User: Which surface does this antibody Fv cover on its target, a nitroreductase from Chloroflexota?

Target: MKEEIERALQTDSLIDITTTGRMTGQSHRIEIAFHYLDQDIYISGMPGRRDWYANLVANPEFTLHLKQSIQADIPAIATPILDEAQRRKVLANIIQKWGRQNELESFVKNSPLVEVQLNIGENTA

Starting Fv: VH: QVQLLESGGGLVQPGRSLRLSCAASGFTFSNSVMHWVRQPPGKGLEWVSGSYQGNGKTVYADSVKGRFTISRDSAKNSLHLQMNSLRVEDTALYYCAKAPVPDSDDDDTIDARMIWGQGTMVTVSS VL: AIRMTQSPSSLSASVGDRVTITCRASQSVYDFLNWYQQKPGKAPNLLIYAADKLQSGVPSRFSGSGSGTDFTLTISSLQPEDFATYYCQQYLYRSYTFGGGTKVEIK

A model of the two together, with the target as the first chain:
């Protein structure tokens, strides 16, 4: 991973993502928070339906846009985190930062959660 | 009006191959989300595979991964299911199904409402 | 993989009865849930989409409720033509899993 991208992941809090609409195929760019935990990238939301999550489940390839410390458009792949134990581990960390520790069970049960893999420095070989 | 007509079913021996076709009319095929769903005689519905618009993405049930291949022929407006290494448990009525593609963005109105064909029977027996 | 559990697997009821069928997902599918009716020898018909939205042309005695993991299909006053098997289906995740079905028999 490039050094400037690594620094951005450690210091930034907001990104944009460009997803593909699950039914329409249209691009949708939104602002969203991300979480860099133990060198893993996560995107989560409040409990309930989120269009960005449904789009990523349908079309896991997307673009992650760094926009705070640097500007970079990075191809990425989203993987839904569905295993309860893994969800609990990750979401406990995230909601503590939001001050919502007493809502853990609601988040584990119903929050959208994806892990993000960045495709940095790749070439179509 | 939307119409889906499946064909290509028949009796085959285990380990052999069969190719199903679904002729589609009455909608813009290139924008559609298309599925294969099967139903063993006297049993419930089982989703088999899906083909998503535009980007060529395909998805398979665990029970058929590596053996079945979904594909489209845009020139013929047809959906296909190539079934290899057939097993007795693949015996079922196979439906072609289409989800409507709304013209709007990805807000609350997007759903996967399915329109079904009448099915084509596949029997895998020695 | 997402498991969809329907109950009961079968039921018998009289014309005019209120019938309730439940569907439980092993993890949240939010409101991405369909209900289908299937009569013998016919393809399934969509009744309810997005958990609670009635498909065009479906009688108003059918309704859906729930979100997340627990869903209910209700027939407010059972009619003779409602003899069928009913299926729930999640359509958020790519497996598009169906429930096992509920056979409704009219006394």

Advisor: It covers a strand-and-loop stretch from G21 to I30, a loop and helix from G48 to N59, and the region around N110. Target residues have no prefix, while H: and L: mark the binder's heavy and light chains, each numbered sequentially. All structures and binding effects here are computed, not measured.

User: Is H:V101→E predicted to gain or lose affinity?

Advisor: Likely to gain. In CDR-H3, the valine only grazes M23, and the glutamate has no stable target contact. Glutamate may suit solvent exposure better, but the contacts don't explain the gain. This becomes the baseline.

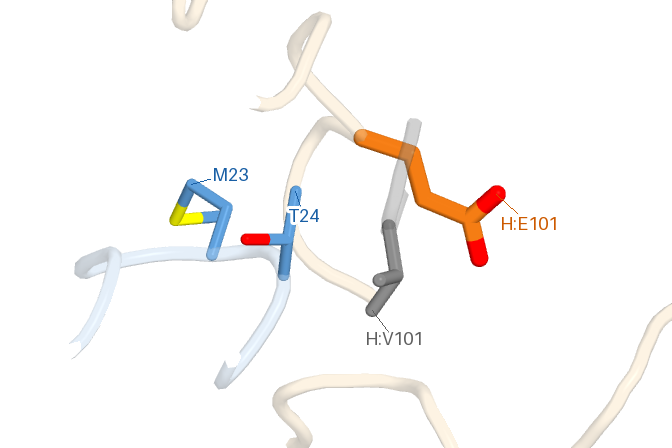
H:V101→E near M23 and T24, with old side chains gray, new ones orange and target residues blue. Here and below, any dashes link polar atoms that lie close in one sampled model; the discussion ignores those that don't recur across predictions.

User: Is H:Y52→H with H:S104→P an improvement or a regression?

Advisor: A large predicted regression, with no reliable binding pose. H:Y52 in CDR-H2 has no lasting contact, and H:S104 in CDR-H3 brushes T24 and H28. Proline could distort its loop, but either substitution may be responsible.

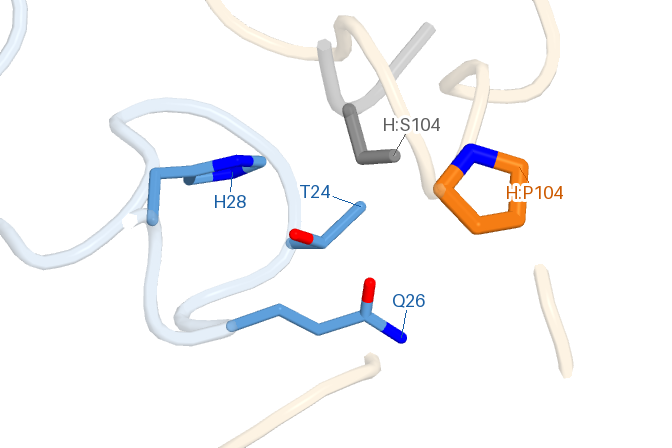
H:S104→P near T24, Q26 and H28.

User: Would you expect H:V33→I with L:D31→E to loosen the hold?

Advisor: Yes, the predicted hold loosens. CDR-H1 loses its light touch on R22. In CDR-L1, the longer glutamate gives up aspartate's salt bridge to R49 and merely skims Y53. The pose shifts, and H:D108 also loses its bridge to R49, which plausibly adds to the cost.

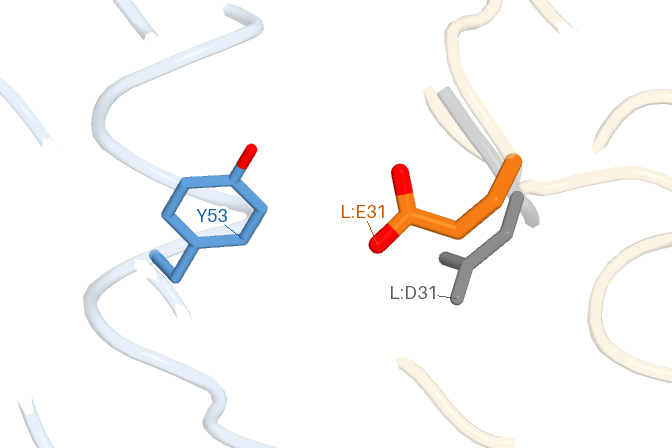
L:D31→E near Y53, with the old binder overlaid on the new pose.

User: What's the likely effect of L:L92→Q?

Advisor: Likely a large loss, and no dependable pose emerges. This CDR-L3 leucine rests against A54 while its backbone hydrogen-bonds to R22. A polar amide probably suits alanine's methyl group poorly.

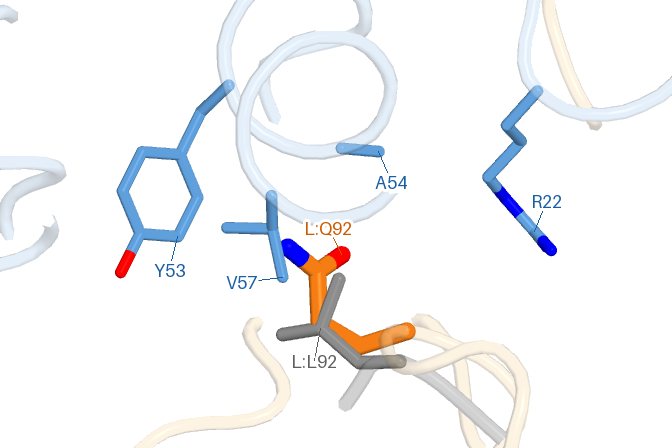
L:L92→Q among R22, Y53, A54 and V57.

User: Can L:Y93→F with L:R94→F be regarded as beneficial?

Advisor: No, the pair is predicted to be severely detrimental, leaving the pose uncertain. In CDR-L3, L:Y93 hydrogen-bonds to Y53 and lies against Y53, V57 and L82, while L:R94 hydrogen-bonds to the A58 backbone. Phenylalanine side chains can make neither bond, though the trial cannot apportion blame.

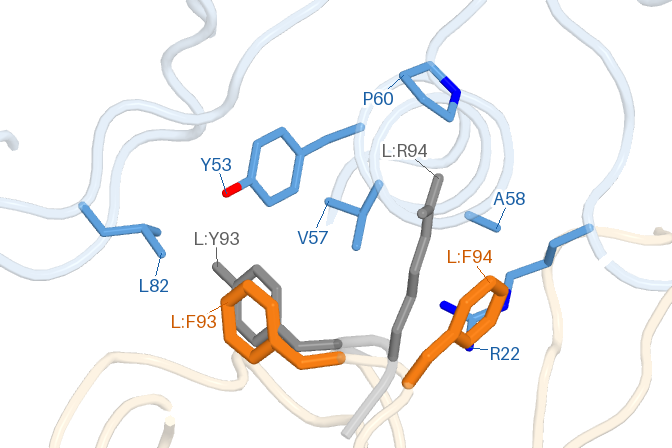
L:Y93→F and L:R94→F near Y53, V57, A58 and L82.

User: Is predicted binding worse or better with L:D31→E and L:F32→Y?

Advisor: Neither; predicted binding is about unchanged. Glutamate again forfeits the R49 salt bridge, while tyrosine keeps phenylalanine's packing against R49 and A54. That bridge seems dispensable here, so the earlier loss may involve H:V33→I. The baseline stays.

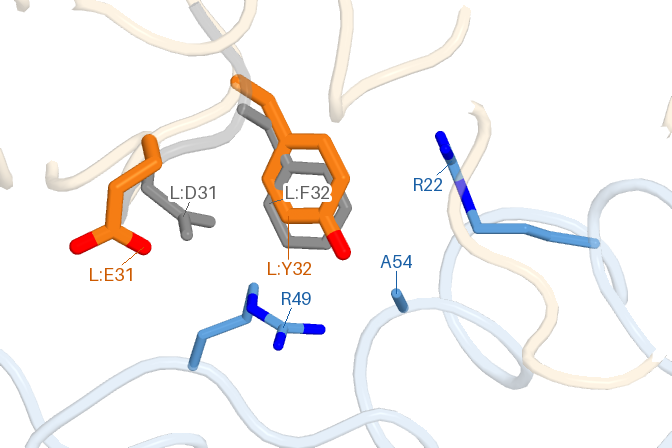
L:D31→E and L:F32→Y near R22, R49 and A54.

User: Is L:F32→Y alone expected to gain or lose affinity?

Advisor: Likely neither; the predicted affinity holds. Either ring sits against R49 and A54, and the hydroxyl adds no evident bond. It isn't carried forward from this trial.

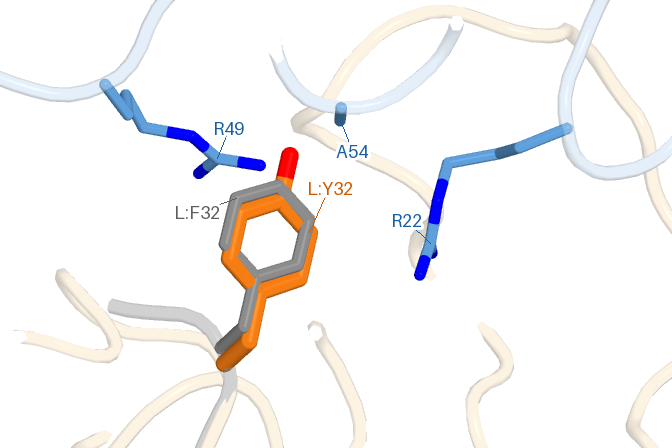
L:F32→Y beside R22, R49 and A54.

User: Does H:Q53→E with H:N55→V improve on the baseline or regress?

Advisor: It regresses sharply in the prediction, with no trustworthy pose. In CDR-H2, H:Q53 hydrogen-bonds to the M23 backbone, and H:N55 has no consistent contact. Glutamate lacks the amide's hydrogen-bond donor, and valine could strain the loop, but their effects aren't separated.

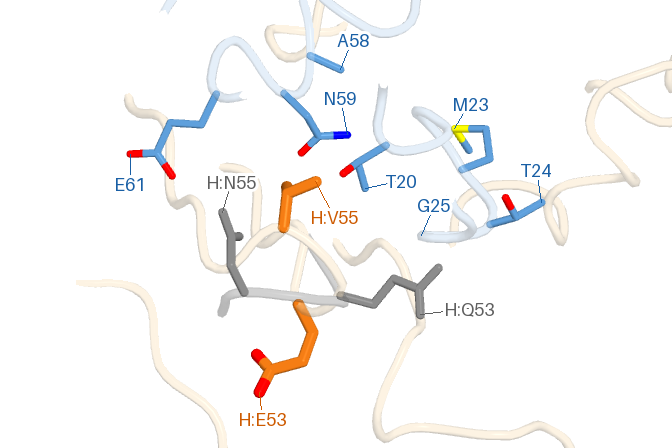
H:Q53→E and H:N55→V near M23 and T24, overlaid on the earlier pose.

User: Would you expect H:D105→F to loosen the binder's grip?

Advisor: Yes, it is expected to loosen greatly, and the pose becomes unreliable. This CDR-H3 aspartate nestles against H28 and hydrogen-bonds to it. A bulky nonpolar ring cannot replace that bond and probably crowds the site.

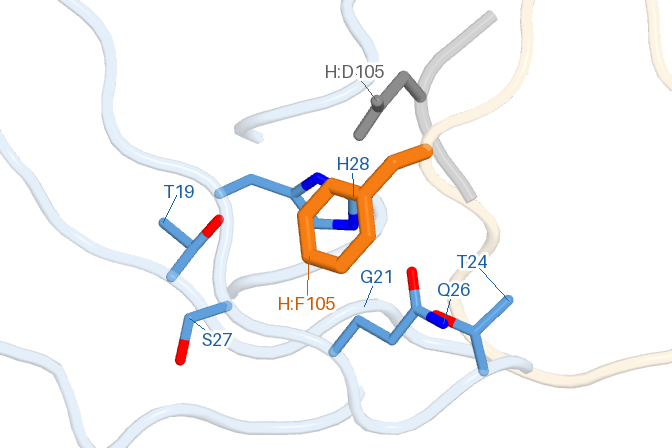
H:D105→F near G21, T24 and H28, overlaid on the earlier pose.

User: What would H:D107→S with L:R94→L do?

Advisor: They give a predicted gain in binding. H:D107 in CDR-H3 has no steady partner, whereas serine lightly touches R49 and D51. Leucine replaces arginine's hydrogen bond to the A58 backbone with packing against A58. L:Y30 gains contact with S111 but loses its R49 packing and N110 backbone bond, and L:Y93 loses its bond to Y53.

Less negative charge near D51 or a nonpolar fit at A58 could explain the gain. Both substitutions join the baseline.

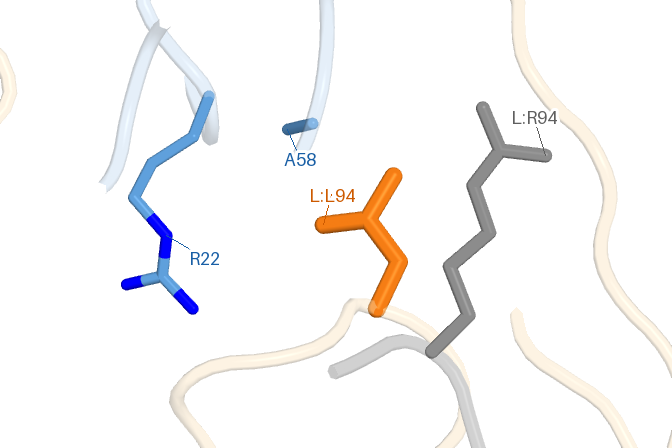
L:R94→L near R22 and A58, with the old binder overlaid on the new pose.

User: Is H:N55→D with L:F32→K beneficial for engaging the target?

Advisor: No, it is predicted to be highly detrimental, with no convincing pose. In this baseline H:N55 hydrogen-bonds to the R22 backbone, and L:F32 lies against R49 and A54. Aspartate removes a donor, while lysine replaces the ring with a positive charge near R49. Either could hurt.

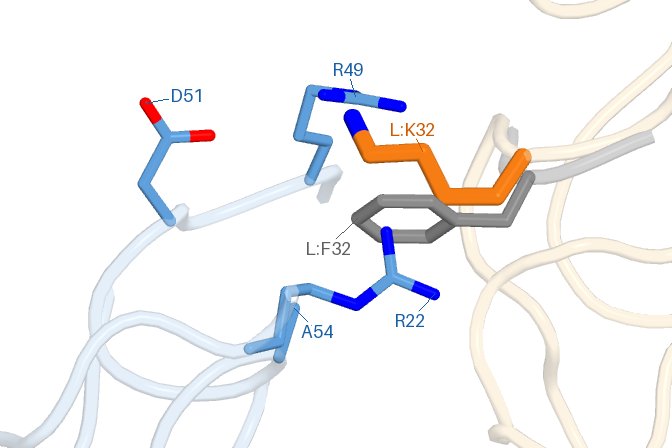
L:F32→K near R22, R49 and A54, overlaid on the earlier pose.

User: Is computed binding worse or better with L:L94→M?

Advisor: Much worse, as modelled. Methionine still contacts A58. L:Y30 loses its S111 packing, while H:D105 gains contact with G21 and bonds to R22 and T24. Leucine's branched shape may seat the loop better, but these contacts don't explain so large a loss.

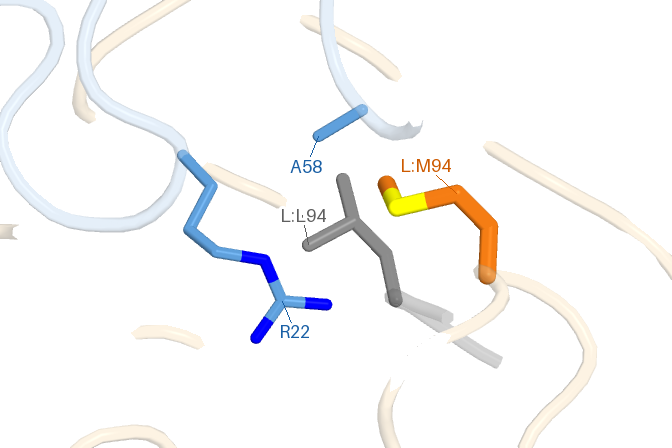
L:L94→M beside R22 and A58.

User: Is L:L92→A predicted to gain or lose affinity?

Advisor: It is predicted to lose a great deal, with no credible pose. Leucine again covers A54 and bonds to R22 through its backbone. Since both small alanine and polar glutamine fare badly, the position seems to need nonpolar bulk.

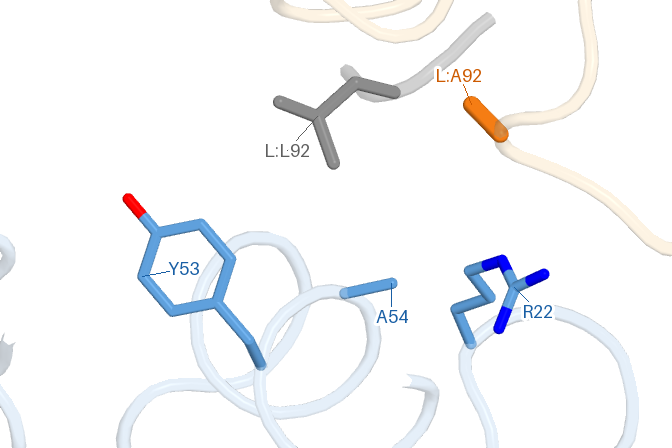
L:L92→A near R22, Y53 and A54.

User: Is H:S104→Y with H:D105→S an improvement or a regression?

Advisor: A large predicted regression. Both original residues skim H28, and H:D105 also skims D51. Afterward, tyrosine just reaches T24 and serine just reaches H28. L:Y30 regains R49 but loses its packing and backbone bond with S111. The altered CDR-H3 may unsettle the wider fit, though neither substitution is isolated.

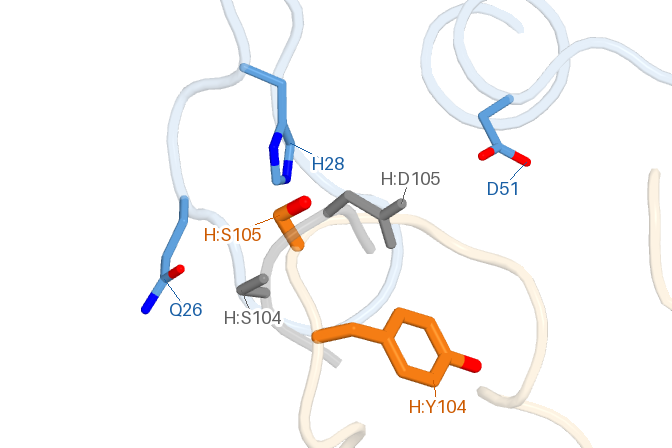
H:S104→Y and H:D105→S near Q26, H28 and D51.

User: Would you expect H:D106→Y with L:F32→Y to loosen the hold?

Advisor: No, the predicted hold tightens. In CDR-H3, H:D106 contacts G21 and H28 and bonds to the M23 and T24 backbone. Tyrosine instead hydrogen-bonds to H28 and lies against H28 and D51, while H:D105 takes over at G21 and bonds to the R22 and M23 backbone.

L:Y32 preserves the packing against R49 and A54. Its earlier neutrality suggests that H:D106→Y drives the gain, although that isn't tested alone. Both enter the baseline.

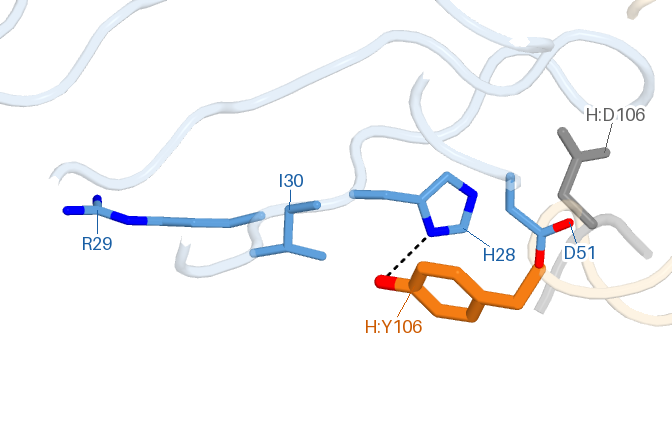
H:D106→Y near H28, I30 and D51, with the old binder overlaid on the new pose.

User: What's the likely effect of H:N55→S?

Advisor: Likely a large loss. Asparagine has no persistent contact in this baseline. Serine gains a hydrogen bond to the R22 backbone, but H:Y106 loses its bond to H28. That trade hardly explains the size of the drop; asparagine may help shape CDR-H2. The baseline stays.

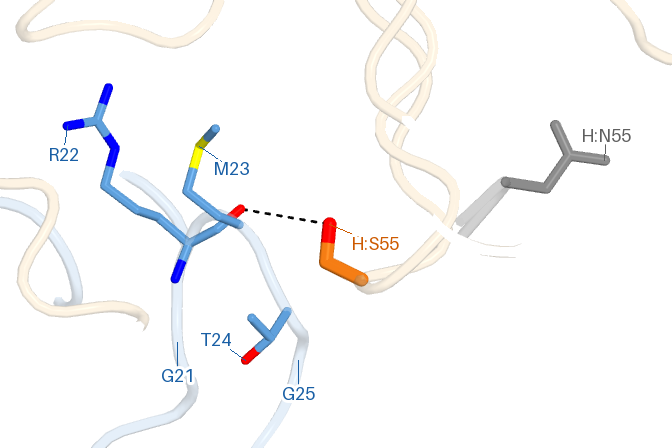
H:N55→S near R22, M23 and T24, with the old binder overlaid on the new pose.

User: Which design is best overall?

Advisor: The one carrying H:V101→E, H:D106→Y, H:D107→S, L:F32→Y and L:R94→L. It is predicted to bind far better than the start, with moderate confidence in its interface.

Sequence: VH: QVQLLESGGGLVQPGRSLRLSCAASGFTFSNSVMHWVRQPPGKGLEWVSGSYQGNGKTVYADSVKGRFTISRDSAKNSLHLQMNSLRVEDTALYYCAKAPEPDSDYSDTIDARMIWGQGTMVTVSS VL: AIRMTQSPSSLSASVGDRVTITCRASQSVYDYLNWYQQKPGKAPNLLIYAADKLQSGVPSRFSGSGSGTDFTLTISSLQPEDFATYYCQQYLYLSYTFGGGTKVEIK

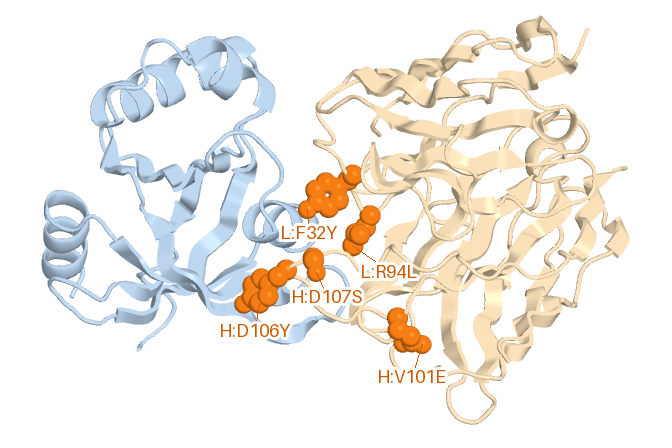
The whole final complex, with the target pale blue, the binder pale orange and substituted side chains as orange spheres.

User: What does this target want from a binder?

Advisor: The predictions favor a small hydrogen-bond acceptor, H:D105, against the R22–T24 backbone and H28, with a polar aromatic, H:Y106, beside H28 and D51. H:Y52 and H:P102 cover M23, and H:Q53 bonds to its backbone.

Along the helix they favor nonpolar packing: leucines at L:92 and L:94 against A54 and A58, and L:Y93 against V57. R49 takes either phenylalanine or tyrosine at L:32, with salt bridges from H:D108 and L:D31, the latter apparently optional. L:Y30 spans G48, Y53 and N110–P112. Glutamate is favored over valine at H:101, despite lacking a steady contact.

The predictions argue against shrinking L:L92 or making it polar, methionine at L:94, a bulky nonpolar ring at H:105, and serine at H:55. Replacing H:S104 or putting lysine at L:32 also looks risky, though that evidence comes only from paired substitutions.